# Side-chain swaps in a minibinder against an AraC-like DNA-binding protein

The target was an AraC-like DNA-binding protein.

Target sequence: MKQSISLNAARAFIEAHFDEPVTLAQLAALSALSVSRFATVFRQQYGSSPYRYLCGLRIQRAQTLLLEGMPGSVVATEVGFFDQSHFGRHFKRCCGMTPSMFIARAGANAEKQGGAGQATAPRSASAITSSC

Starting binder sequence: QNLEEKKELKAFDKKFKKLRKKHPKDYQRFLRRMGISAEQAAKLGEPTQAAAEVFFEFLEYLEQEGVDDPSLEDYWNP

Here is the predicted structure of the unmutated complex.
Amino acid sequence: MKQSISLNAARAFIEAHFDEPVTLAQLAALSALSVSRFATVFRQQYGSSPYRYLCGLRIQRAQTLLLEGMPGSVVATEVGFFDQSHFGRHFKRCCGMTPSMFIARAGANAEKQGGAGQATAPRSASAITSSC
Amino acid sequence: QNLEEKKELKAFDKKFKKLRKKHPKDYQRFLRRMGISAEQAAKLGEPTQAAAEVFFEFLEYLEQEGVDDPSLEDYWNP
Repeated sequence: MKQSISLNAARAFIEAHFDEPVTLAQLAALSALSVSRFATVFRQQYGSSPYRYLCGLRIQRAQTLLLEGMPGSVVATEVGFFDQSHFGRHFKRCCGMTPSMFIARAGANAEKQGGAGQATAPRSASAITSSC
Repeated sequence: QNLEEKKELKAFDKKFKKLRKKHPKDYQRFLRRMGISAEQAAKLGEPTQAAAEVFFEFLEYLEQEGVDDPSLEDYWNP
């Protein structure tokens, strides 16, 4: 029997609530597992820790908002980070560059391509957590 | 429980000790935030289920704080 059945509620909760506070205790309870068992099984099934999975979704949304022109200070709390400092650290870890560099590179690409063509969303959160 | 479970708890205990030494100021802040007394913290030196759960909560804390340690992901497995 695949572990995905027992973890679907936790994954769905992360995907629905990533812009809000989410704890390991909440996710473990949804899965009827201890925290340590939940963390181990989640990483085995999804290839990343639960927090890295959550962060990946937050950063994916943040990329879209930044490209739409939202200031980084507003983006940080909009996607669920405590403040801009925490956002910047997570963004750099996940994307390999600062939010400012990200915007600058997207602008340079848009000028060469005549407009659109930016990466607005990754295919899955697993792809994002590989970067983080 | 079984021998496999005991091996996992020992592996997490070893990782918890390493993690506390690597991030000692963050660990002290974590203990205060969680309301873990010095007496309770002393019991975390044993490879128990309770200690493993605190270890994962400390990992969660470090991740939420965005600590610049690229090796943190390696701690989530035994």

All structures and changes in binding described here were predicted by computation, and none was measured.

(1) The first mutant carried E8N, in helix 1 of the binder. The starting design had no reliable placement on the target, so no contacts could be assigned to its Glu8. As modeled, the swap appeared to leave binding unaffected. The placement stayed uncertain, and the start remained the running best.

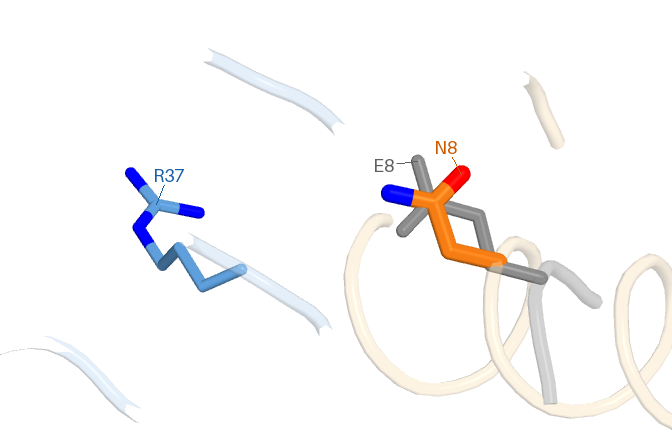
E8N beside target Arg37, with the old side chain in gray, the new one in orange and the target in blue. These views use one predicted model apiece and draw its polar contacts as dashes; only those that persist from model to model count as bonds in the text.

(2) E60L replaced a glutamate in binder helix 4, likewise without assignable contacts. This mutant was predicted to stick to the target about as well as the running best. Leucine here did not settle the binder into a defined position.

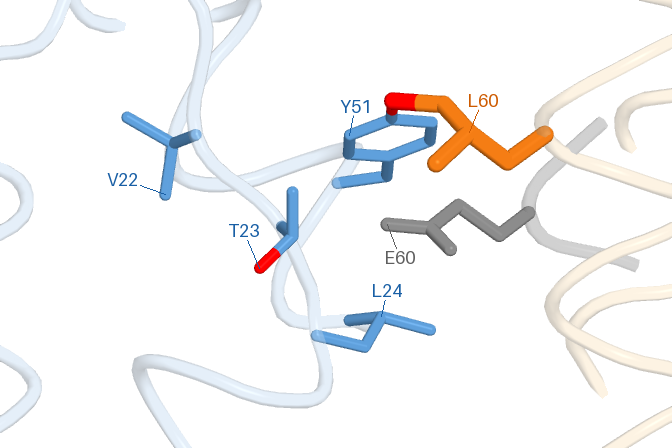
E60L with target Val22, Thr23, Leu24 and Tyr51.

(3) D69S+E73I removed two acidic side chains, one in a binder loop and one in helix 5. The binder bearing both swaps underperformed the running best in the prediction. With neither complex dependably modeled, the loss could not be traced to a contact or to either swap.

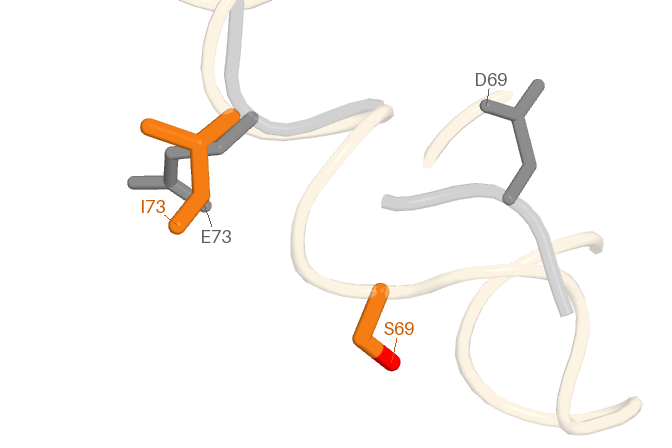
D69S+E73I, with the old binder laid onto the new pose and no target residue near enough to draw.

(4) E73L changed the same helix 5 glutamate on its own. Against the running best, it was predicted to leave binding essentially unchanged. How the binder met the target was still unresolved.

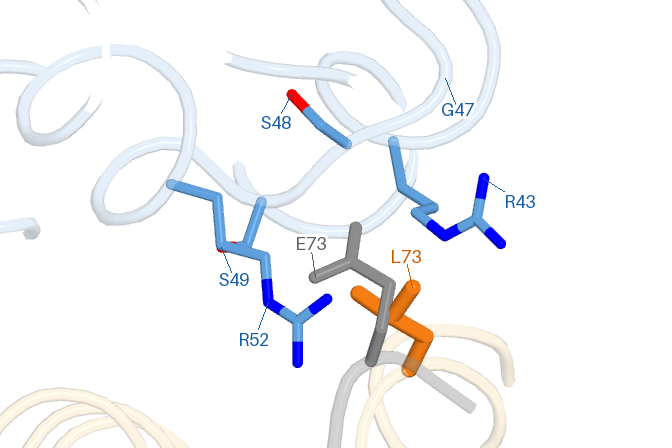
E73L with target Arg43, Gly47, Ser48, Ser49 and Arg52.

(5) E60W put a large aromatic side chain in place of binder Glu60 in helix 4. All told, this mutant was predicted to bind far more strongly, and it became the running best. The binder now took a defined position, with its Trp60 against target Val22, Thr23, Leu24, Leu27, Pro50, Tyr51 and Leu54. The indole probably anchored the complex by covering this largely nonpolar patch. Since leucine had made no difference, reach seemed to matter as well as hydrophobicity.

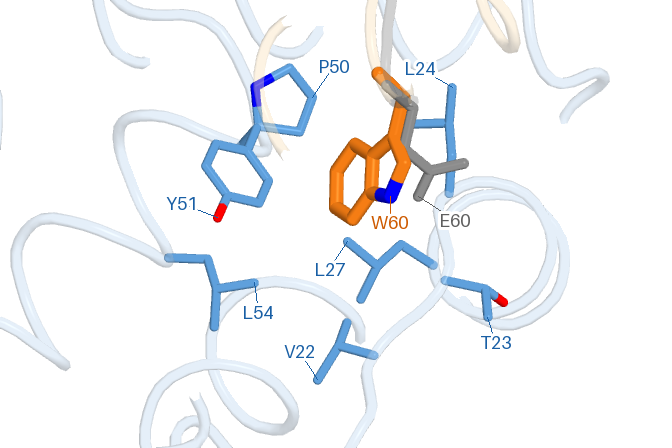
E60W with target Val22, Thr23, Leu24, Leu27, Pro50, Tyr51 and Leu54.

(6) N77W altered a loop residue near the binder's C-terminus that had rested against target Arg43. In the model, the swap appeared to impair binding. The tryptophan touched target Arg43 and Gln44, but neighboring binder Trp76 lost target Leu24. That contact also vanished in mutants that suffered no penalty, so the contacts offered no clear explanation.

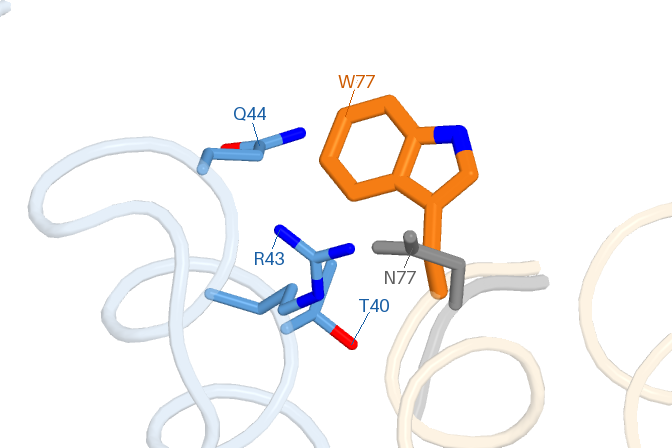
N77W with target Thr40, Arg43 and Gln44.

(7) W60L+Q64L changed two residues of binder helix 4: Trp60, which covered the nonpolar patch, and Gln64, which lay against target Tyr51 and hydrogen-bonded through its backbone to target His90. The mutant was predicted to stick far worse than the running best. It no longer had a reliable placement. Loss of the indole was the likely cause, in keeping with mutant 2, although Q64L was not tested separately.

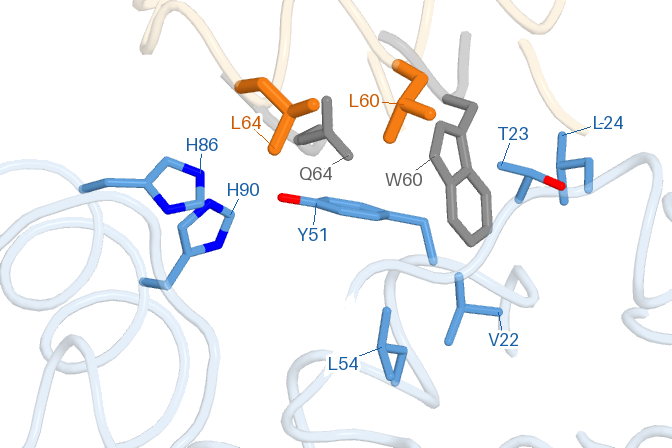
W60L+Q64L with target Val22, Thr23, Leu24, Tyr51, Leu54, His86 and His90.

(8) Q64A shortened binder Gln64, the partner of target Tyr51 and His90, while keeping the tryptophan. By computation, this mutant performed like the running best. Alanine preserved both the packing and the backbone hydrogen bond, though binder Trp76 lost target Leu24. The outer part of the glutamine apparently contributed little.

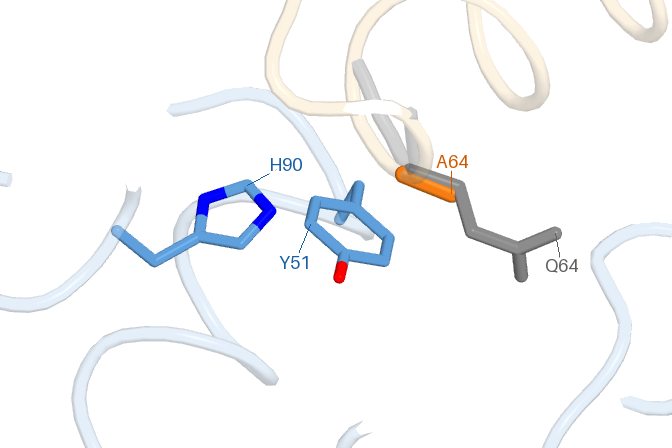
Q64A with target Tyr51 and His90.

(9) E65T replaced a helix 4 glutamate that hydrogen-bonded to target His86 and, through its backbone, to target Arg89. Against the running best, the swap was predicted to give a poorer binder. Threonine only grazed His86, and hydrogen bonds shifted along the helix: binder Glu63 and Gln64 lost theirs to target Ser49 and His90, respectively, while others formed to target Val22, Tyr51 and Arg89. The short, branched side chain probably could not match the reach of glutamate.

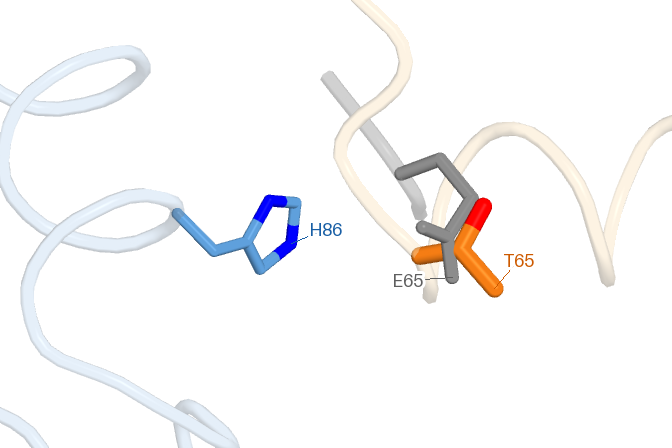
E65T with target His86.

(10) E53N+G66L changed binder Glu53, in helix 4, which packed and hydrogen-bonded along target Ser34, Val35 and Ser36, and binder Gly66, a loop residue that brushed target Arg89 and His90. Overall, the mutant was expected to bind no differently. Asparagine kept contact with Val35 and a bond to the Ser36 backbone, while leucine found no lasting partner. New contacts from binder Gln49 to target Ser34, and from binder Val67 to target Arg89 and His90, may have offset the losses.

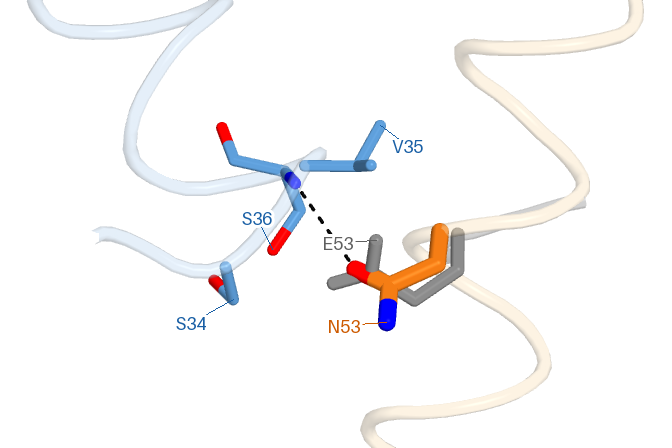
E53N with target Ser34, Val35 and Ser36.

(11) E63R reversed the charge of a helix 4 residue that hydrogen-bonded to target Ser49, lay against Tyr51 and made a backbone bond to His90. When modeled, it appeared to weaken binding. Arginine retained the latter two contacts and bonded to the backbone of target Cys132, but gave up Ser49 and sat near target Arg52 and Arg93. Charge repulsion was a plausible cause, along with the lost bond between binder Glu65 and target His86.

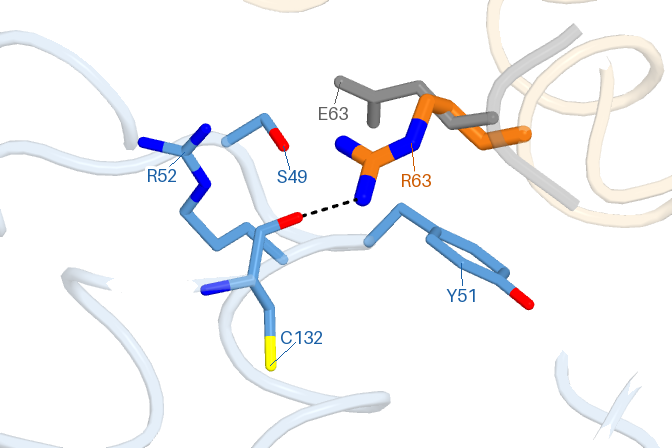
E63R with target Ser49, Tyr51, Arg52 and Cys132.

(12) F56R replaced a helix 4 phenylalanine that sat against target Ser36 and Ala39. The binder bearing it was predicted to hold the target less well than the running best. Arginine kept both contacts, reached target Val35 and hydrogen-bonded to target Thr40, but binder Gln49 and Glu63 lost their bonds to target Ser36 and Ser49. The added contacts probably did not repay the cost of confining a flexible, charged group where a nonpolar ring had been.

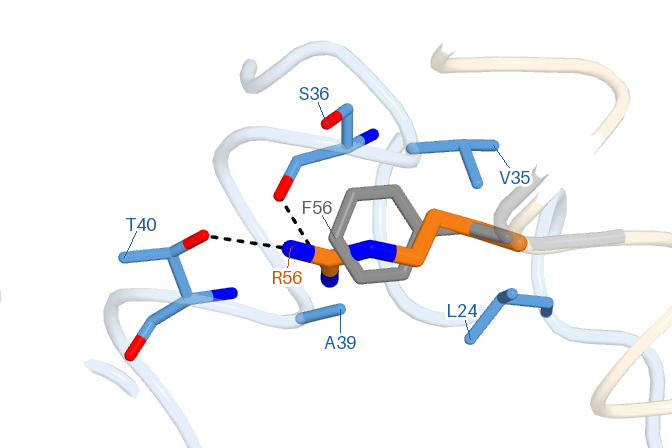
F56R with target Leu24, Val35, Ser36, Ala39 and Thr40.

(13) N77R introduced a positive charge at the binder loop position that touched target Arg43. In the prediction, this mutant performed on a par with the running best. The new arginine still lay against Arg43 despite their like charges, perhaps because solvent screened the repulsion near the end of the chain.

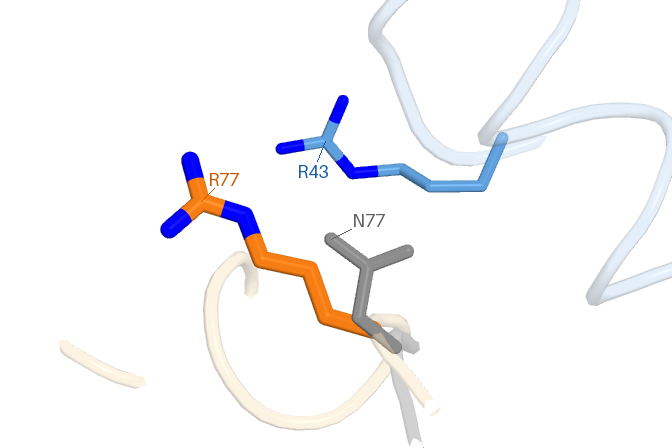
N77R with target Arg43.

(14) E57D+W60F shrank two residues of binder helix 4: Glu57, which touched target Leu24, and Trp60 on the nonpolar patch. Relative to the running best, the pair was predicted to make a much poorer binder. Aspartate scarcely reached Leu24, and phenylalanine kept only target Leu24, Pro50 and Tyr51. Binder Glu73 also lost its bond to the backbone of target Ser49. Poorer coverage of the patch may have contributed, but the two swaps were not separated.

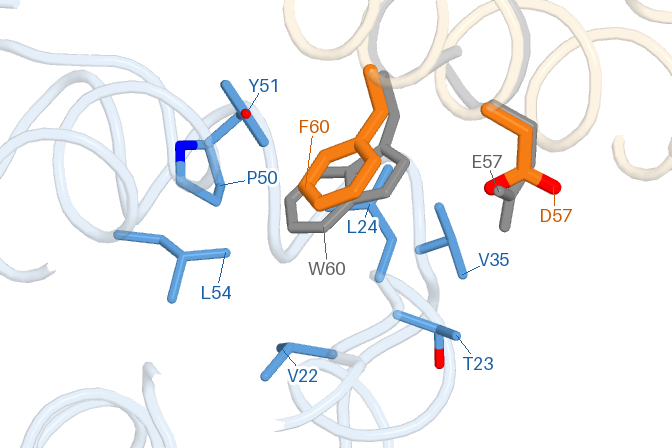
E57D+W60F with target Val22, Thr23, Leu24, Val35, Pro50, Tyr51 and Leu54.

(15) E53T+W60M again replaced binder Trp60, this time together with Glu53, the partner of target Ser34 to Ser36. All told, the mutant was computed to bind about as strongly as the running best, which was retained. Threonine touched only target Val35, and methionine only target Leu24 and Tyr51. The contacts did not explain why so much could be lost without penalty. Long, flexible methionine may have adapted to the patch better than leucine or phenylalanine, though the accompanying swaps differed.

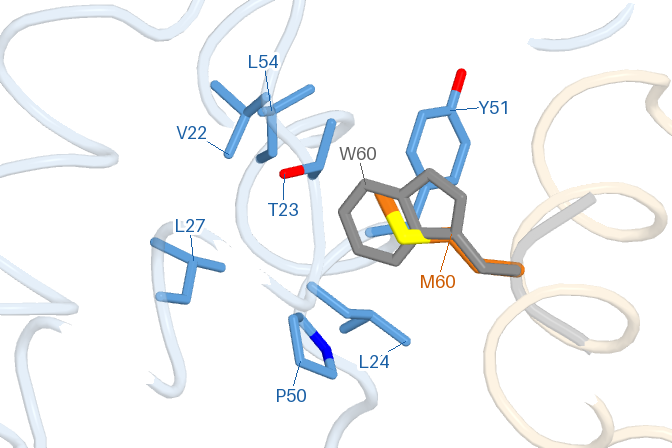
W60M with target Val22, Thr23, Leu24, Leu27, Pro50, Tyr51 and Leu54.

(16) F12N removed a ring in binder helix 1 that made glancing contact with target Thr40. The modeled swap appeared to leave binding much as it was. Asparagine had no persistent partner, and binder Trp76 lost target Leu24, suggesting that neither contact carried much weight.

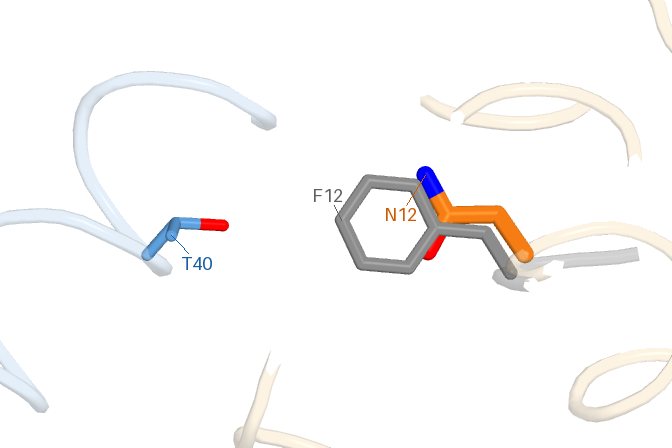
F12N with target Thr40.

(17) E4L+E53D changed binder Glu4, an N-terminal loop residue with no stable contact, and shortened binder Glu53 opposite target Ser34 to Ser36. The mutant was predicted to stick better than the running best, and both swaps were carried forward. Leucine lay against target Ser36 and Arg37, and nearby binder Asn2 engaged target Leu33 and Ser34. Aspartate kept target Val35 and its hydrogen bonds to Ser36. The gain may have come from recruiting the N-terminal loop, despite some contacts lost elsewhere, but neither swap was tested alone.

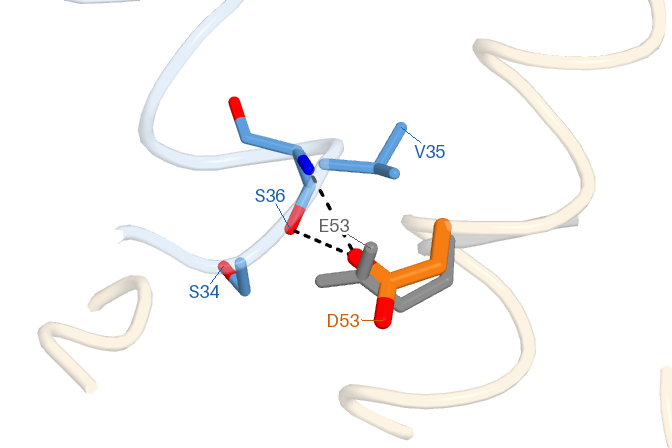
E53D with target Ser34, Val35 and Ser36.

(18) W76Y exchanged aromatic residues in binder helix 5, where tryptophan had rested on target Ala39, Ser49 and Pro50. In the computation, this mutant outperformed the running best and replaced it. Tyrosine kept those contacts and added target Arg43. Elsewhere, binder Glu8 formed a salt bridge with target Arg37 and binder Asn2 paired backbones with target Ser34, while binder Glu63 lost a salt bridge to target Arg93. The smaller ring may have let the binder seat more comfortably.

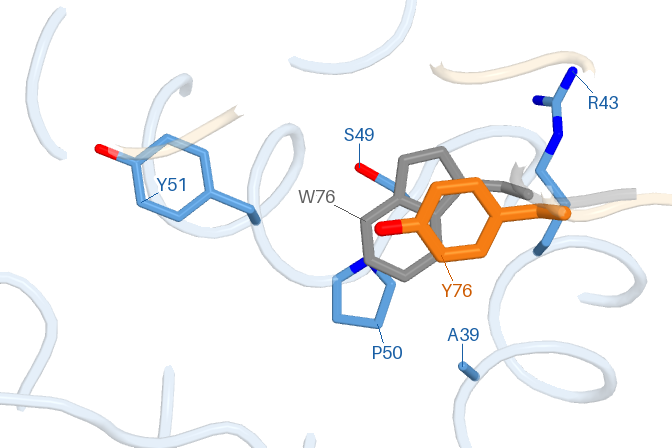
W76Y with target Ala39, Arg43, Ser49, Pro50 and Tyr51.

(19) D53A removed the carboxylate of binder Asp53, which touched target Val35 and hydrogen-bonded to Ser36. Against the running best, the swap was predicted to leave binding about the same, and it was not kept. Alanine made only a backbone hydrogen bond to target Ser36, implying that the side-chain bonds here added little net benefit.

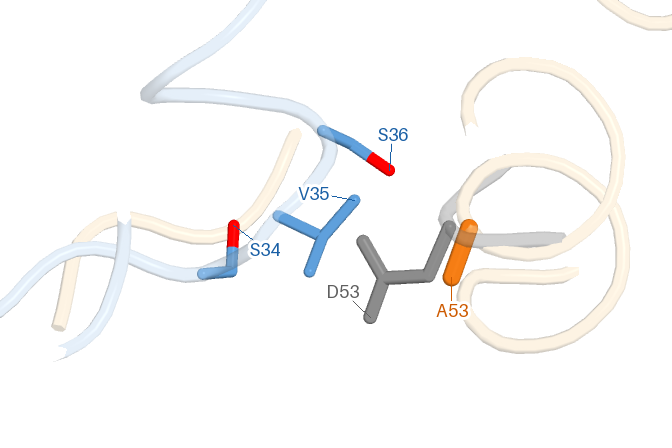
D53A with target Ser34, Val35 and Ser36.

The best design overall was mutant 18, which differed from the start by E4L+E53D+E60W+W76Y. It had a confidently modeled interface and was predicted to bind far better than the starting design.

Final binder sequence: QNLLEKKELKAFDKKFKKLRKKHPKDYQRFLRRMGISAEQAAKLGEPTQAAADVFFEFLWYLEQEGVDDPSLEDYYNP

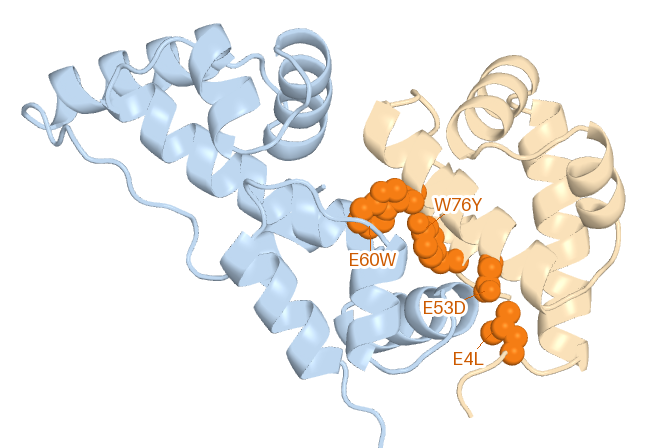
The final complex, with the target in pale blue, the binder in pale orange and the side chains of E4L+E53D+E60W+W76Y as orange spheres.

Above all, the predictions favored a long nonpolar side chain at binder position 60, facing the target patch around Leu24, Pro50 and Tyr51. Tryptophan covered it most fully, and methionine was tolerated in one paired swap. Leucine did not suffice, and phenylalanine fared badly in combination with E57D. Around this anchor, the models preferred phenylalanine to arginine at binder position 56 and tyrosine to tryptophan at 76, both beside target Ala39. They also favored leucine at binder position 4, against target Ser36 and Arg37, at least when paired with aspartate at 53.

On the polar side of the site, the predictions favored keeping glutamate at binder position 63, near target Ser49 and Arg52, and at 65, within reach of target His86. Binder Glu8 and Glu73 formed salt bridges with target Arg37 and Arg43, although neither was varied once the binder had a defined position. Binder positions 12, 53 and 64 accepted smaller side chains with little predicted effect. Besides a weakened anchor, the changes to avoid were arginine at 56 or 63, threonine at 65 and tryptophan at 77.